# Mutating a minibinder against a bacterial amino acid-binding protein

Target sequence: MYDIHVMLPDNPGSLGQFGLLMGRAGVSLEGGGMFTAGGAGHAHFLVENGARAAQAAEQAGLTVVAVREVLVRRLKQEVPGQLGAICSALGDASVNIIILYSDHANQLILVTDDIDKASTVTAEWQ

Starting binder: GNLTIETDEDGNVTVDFVYIPASGKNRYEIYIFAKRYLDGGVTKYKVSIFIQNLRTKKVEPYVVIFTEDELEEFLDDIRELVN

Modelled complex:
Amino acid sequence: MYDIHVMLPDNPGSLGQFGLLMGRAGVSLEGGGMFTAGGAGHAHFLVENGARAAQAAEQAGLTVVAVREVLVRRLKQEVPGQLGAICSALGDASVNIIILYSDHANQLILVTDDIDKASTVTAEWQ
Amino acid sequence: GNLTIETDEDGNVTVDFVYIPASGKNRYEIYIFAKRYLDGGVTKYKVSIFIQNLRTKKVEPYVVIFTEDELEEFLDDIRELVN
């Protein structure tokens, strides 16, 4: 699974148009979101085939910033502070979290600068 | 293997293929989009290349500007690579 980072116009309907475009290209969006910063939309979406999603976005005239392999983890549902605990473990290991979100199955999706180290230090949340 | 080259109505080119080097353990899926534009009346292409390594899971993007002749040479090189 991959995170695709795409720039979207900061306009009404931009995210809807992106979703329809990906659907027509056979790319399922399995989680993620969008935020606005500096007058631009930063979209991050979970996809199965990152390179295909990136090609489809470029075909539509969108700028692809990056495609990154994600780490998938599962937090303990009835234990408060689990998100804080996993993020602190990564910080203690000097692993930077680029972006974090959930998928459709309530799995925690982590995009980091060191996926191998992130995988090791977060193994208790598999 | 499985080379696809398609040109749309605007002259943009899409290229998809699998490359398996003769030696080593790497397997690549390559996705390319070449967007046609005019620069001072000269036809050029902004070529976006996404190389996915299926063994390591790494995806590497590349961008290059080609003239029309350079794109044709590039496409010919790909055809030879996947034969």

All structures and binding effects here are model predictions, not experimental findings.

## T14P + V59A

What is the expected effect of T14P + V59A on binding? It is expected to diminish sharply, and no reliable complex emerges. In the starting binder, T14 hydrogen-bonds to target Q59, while V59 nestles against target Y2, A51 and V67. Proline lacks the hydroxyl and alanine offers less greasy surface, so either could be responsible. The start remains the working design.

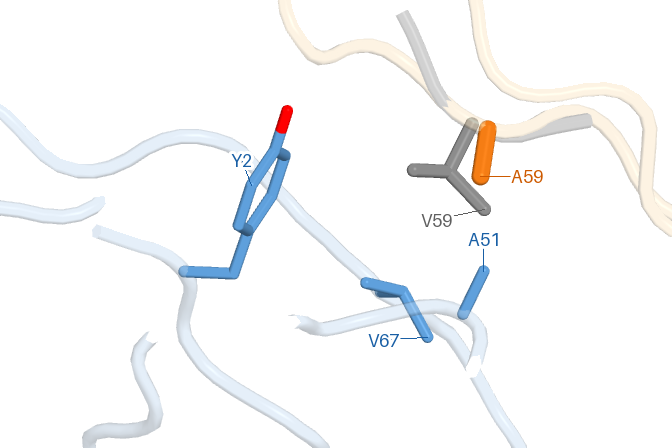
V59A overlaid on the earlier pose, with the old side chain gray, the new one orange and target Y2, A51 and V67 blue. Here and below, any dashes link polar atoms that lie close in one sampled model; the discussion ignores those that don't recur across predictions.

## V59W

Is binding preserved, improved or reduced following V59W? Greatly reduced, the prediction says, with no trustworthy placement of the binder. Tryptophan is probably too bulky for valine's spot among target Y2, A51 and V67.

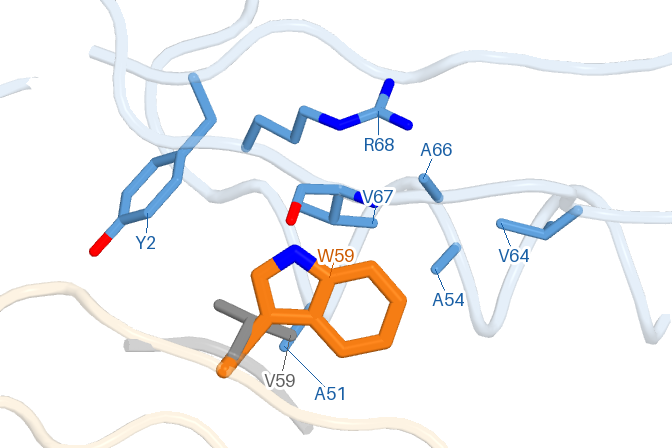
V59W laid onto the earlier pose, near target Y2, A51 and V67.

## F50M + V59P

Does F50M + V59P favor or disfavor complex formation? It is predicted to disfavor it strongly, leaving the docking uncertain. F50, on the binder's fourth strand, covers target A51, A54, Q55, E58 and V64. Methionine gives up that flat ring, while proline may distort the fifth strand.

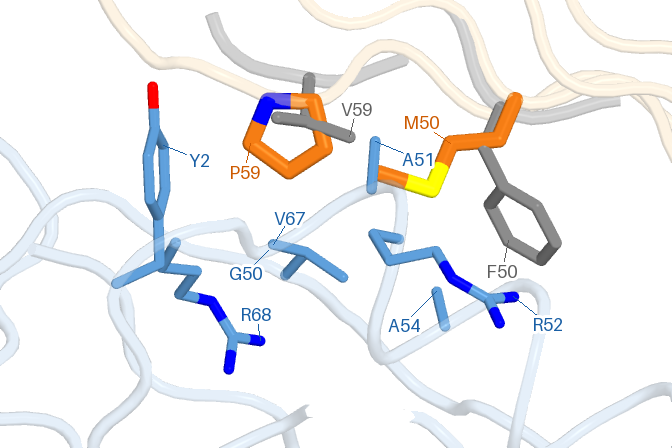
F50M + V59P on the earlier pose, with target Y2, A51, A54 and V67.

## E29I + F50L

Would swapping the working design for E29I + F50L improve our binder? No, it is a large predicted setback, without a dependable pose. Binder E29 only grazes target N49, so shrinking the well-connected F50 is the more obvious suspect, though the pair cannot be separated.

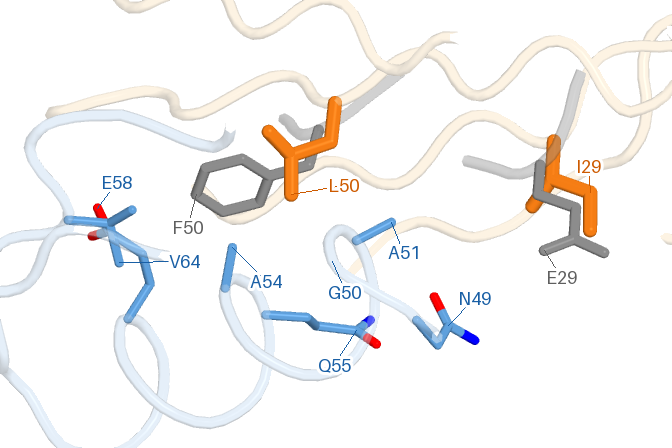
E29I + F50L beside target N49, A51, A54 and E58.

## E29R + K57M

Does E29R + K57M make the binder stick better? No, predicted binding is worse, though the drop is smaller than the preceding ones. The pose is again uncertain. Binder K57 lies against target E69 and hydrogen-bonds through its backbone to target Y2. Methionine removes a positive charge near that glutamate, while arginine reverses the charge near target N49.

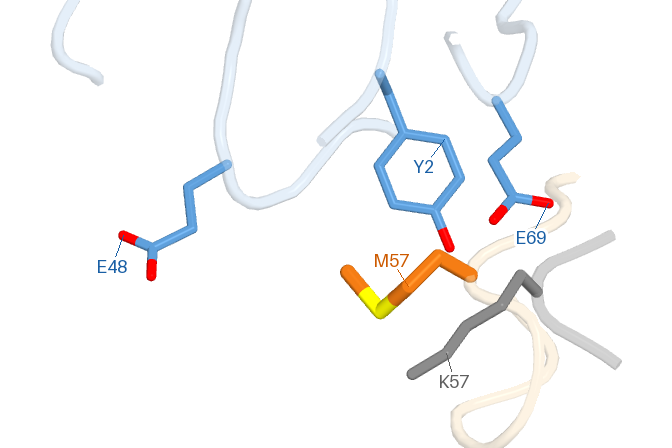
K57M on the earlier pose, with target Y2, E48 and E69.

## V15H

Is V15H an improvement or a regression? A large predicted regression, with no credible complex. V15, on the binder's second strand, only brushes target Q55, so contacts explain little. Valine may help support the binder's own sheet.

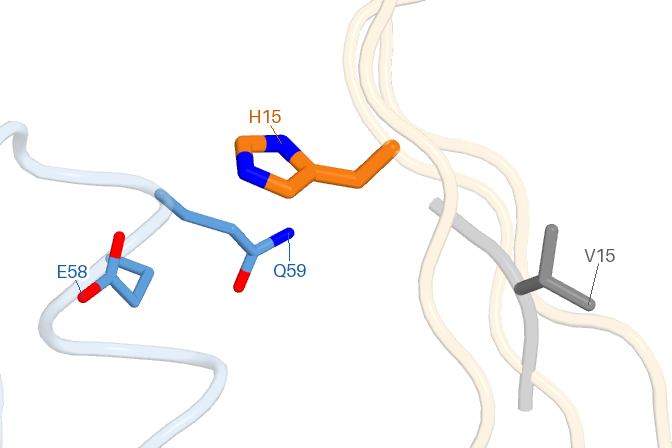
V15H on the earlier pose, near target E58 and Q59.

## D16N + I32K

What should D16N + I32K do to binding? It is expected to weaken it greatly, and the pose is unresolved. Binder D16 and the backbone of I32 both hydrogen-bond to target Q55. Asparagine can still form such bonds but loses the charge, and lysine may unsettle the third strand.

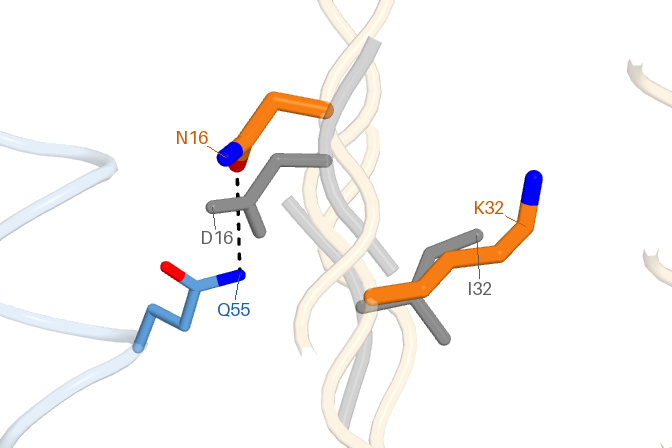
D16N + I32K beside target Q55.

## F33E + F50L

Is binding preserved, improved or reduced by F33E + F50L? Heavily reduced in the prediction, with no convincing pose. Binder F33 rests on target E58 and Q59, where a glutamate could be repelled by E58. The pair also strips both aromatic rings from this stretch of the target's helix.

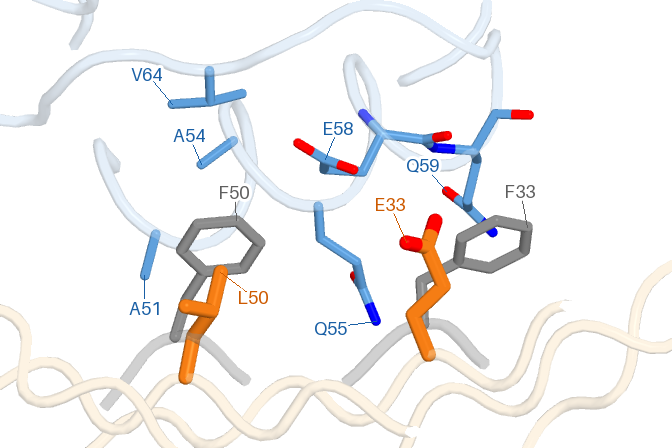
F33E + F50L on the earlier pose, with target A54, Q55, E58 and Q59.

## E29K + F50Q

Is complex formation favored or disfavored by E29K + F50Q? Strongly disfavored, as modelled, and the binder finds no clear position. Polar glutamine seems a poor cover for target A51, A54 and V64, although the charge reversal near target N49 could contribute.

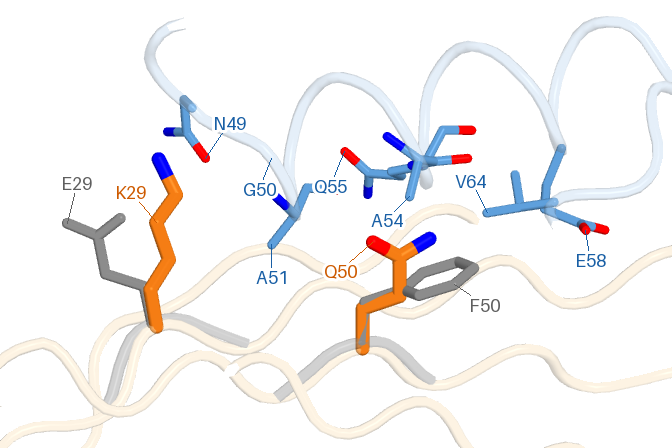
E29K + F50Q on the earlier pose, with target N49, A51, A54 and V64.

## T14S

Would switching to T14S improve our binder? Yes, it is a predicted improvement and becomes the working design. Serine keeps the second strand's hydrogen bond to target Q59 and sheds a methyl group. The hydroxyl appears to be enough, but the unchanged contact does not explain the gain.

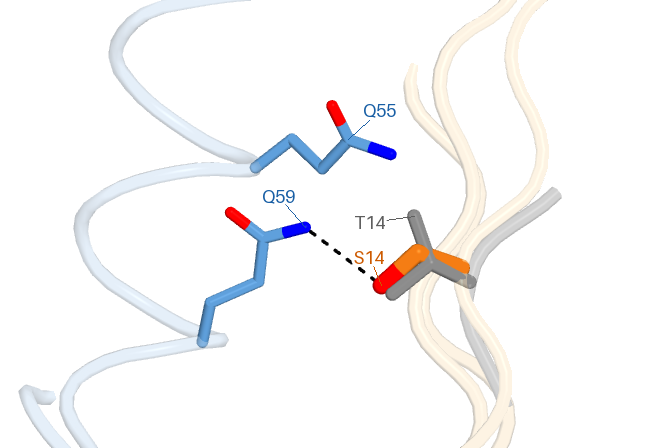
T14S beside target Q55 and Q59.

## S48P

Does S48P help the binder stick? No, predicted binding is much worse, with no reliable docking. Binder S48 sits against target E58. Proline removes both its hydroxyl and its backbone NH, probably disrupting the fourth strand. The T14S design stays.

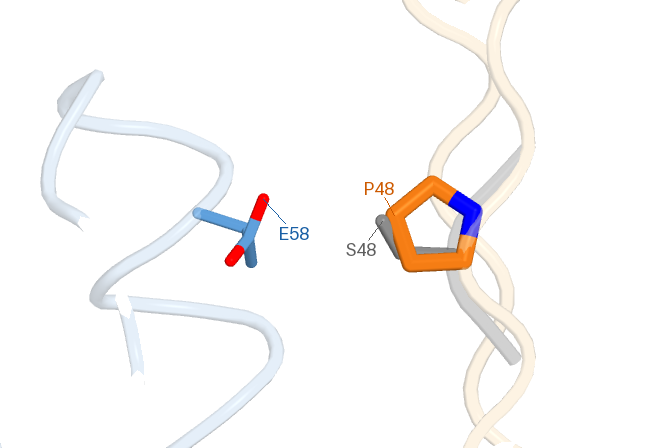
S48P on the earlier pose, next to target E58.

## E29D + F50Q

Is E29D + F50Q an improvement or a regression? A steep predicted regression, with the pose in doubt. Aspartate keeps the negative charge near target N49, yet the result resembles E29K + F50Q. That points toward, without proving, the loss of the binder's ring over target A51 and A54.

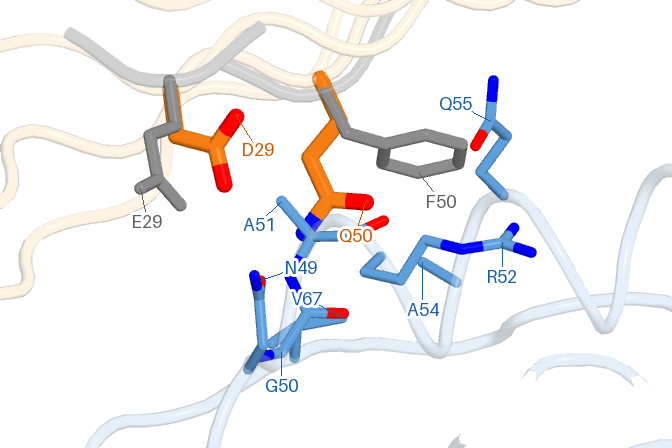
E29D + F50Q on the earlier pose, with target N49, A51, A54 and Q55.

## K35R + F50W

What effect is expected from K35R + F50W? A large enhancement of predicted binding, so both mutations join T14S in the working design. Binder K35 had no lasting target contact, whereas arginine hydrogen-bonds to the backbone of target E58.

Like the phenylalanine before it, binder W50 covers target A51, A54 and E58. It leaves Q55, reaches V64 and V67, and hydrogen-bonds to E58, while binder S48 loses its packing against that glutamate. A broad ring with an NH donor plausibly suits this greasy patch with an acidic edge, but neither mutation is tested alone.

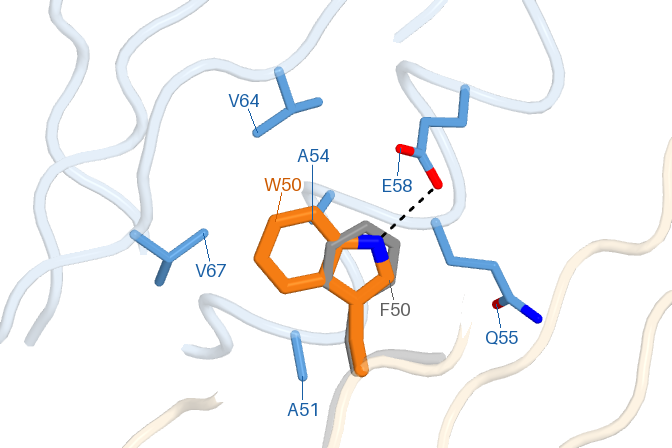
F50W among target A51, A54, E58, V64 and V67.

## V15G + I32Y

Is binding preserved, improved or reduced after V15G + I32Y? Predicted binding is greatly reduced, and no firm pose appears. Binder V15 hardly meets target Q55, and I32 bonds to it through backbone atoms that tyrosine retains. The damage may therefore lie in the binder's fold, with glycine loosening a strand or tyrosine crowding it.

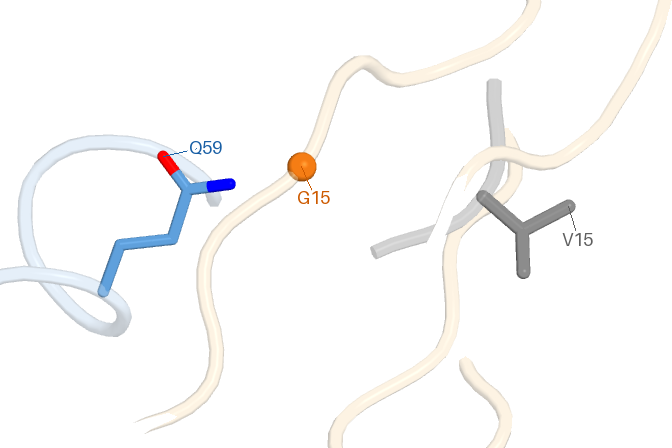
V15G on the earlier pose, near target Q59.

## V15H on the updated binder

Does V15H favor or disfavor the complex in this background? It is again predicted to disfavor it strongly, leaving the placement unclear. With only a glancing contact to target Q55 at stake, the repeat supports a structural role for the binder's valine.

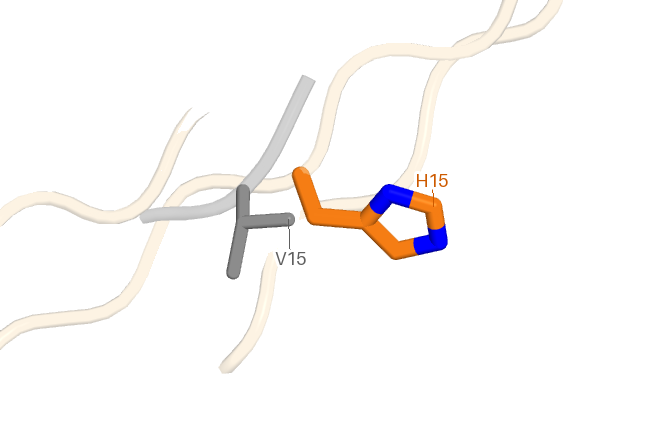
V15H on the earlier pose, with no target residue close enough to draw.

## K57Y + V59L

Would adopting K57Y + V59L improve our binder? No, it is a large predicted setback. Tyrosine keeps the backbone bond to target Y2 but loses lysine's contact with target E69. Leucine retains target Y2, A51 and V67 and adds G50, while binder Y31 loses its packing against target N49. The missing charge or a nudge from the larger leucine could be responsible, and neither mutation is kept.

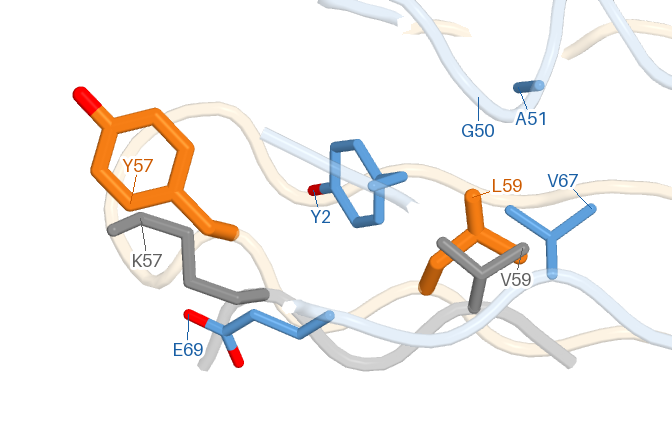
K57Y + V59L with target Y2, G50, A51, V67 and E69.

## What this target wants

The best design is T14S + K35R + F50W, predicted to bind far better than the start, with a confidently modelled interface.

Final sequence: GNLTIETDEDGNVSVDFVYIPASGKNRYEIYIFARRYLDGGVTKYKVSIWIQNLRTKKVEPYVVIFTEDELEEFLDDIRELVN

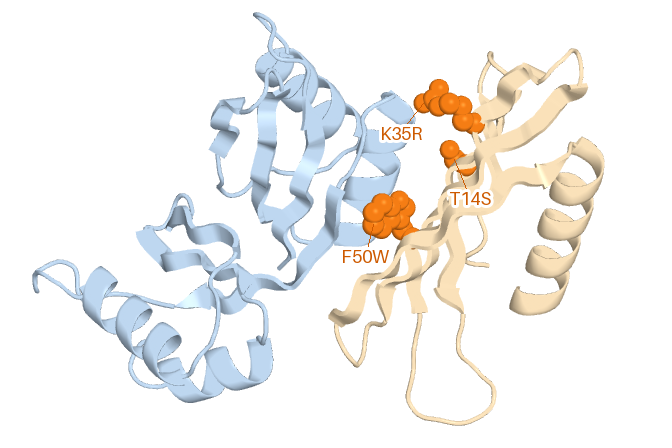
The whole final complex, with the target pale blue, the binder pale orange and the mutated side chains as orange spheres.

The predictions favor binder strands that lay aromatic side chains along the target's helix. W50 covers target A51, A54, V64 and V67 and bonds to E58. Binder Y31 spans target N49, A51, R52 and Q55, and binder F33 lies over target E58 and Q59.

Polar groups surround these rings. Binder S14 bonds to target Q59, D16 and the I32 backbone to Q55, E29 and Y31 to N49, R35 and S48 to E58, and Q52 to the A51 backbone. Near target Y2, the predictions favor a compact valine at binder position 59 and lysine at 57, beside target E69.

They disfavor proline in the contacting strands, tryptophan at binder position 59, and replacing binder V15 despite its slight contact. Designs with a non-aromatic residue at binder position 50 or 33, or without K57, also fare worse, though each carries a second mutation.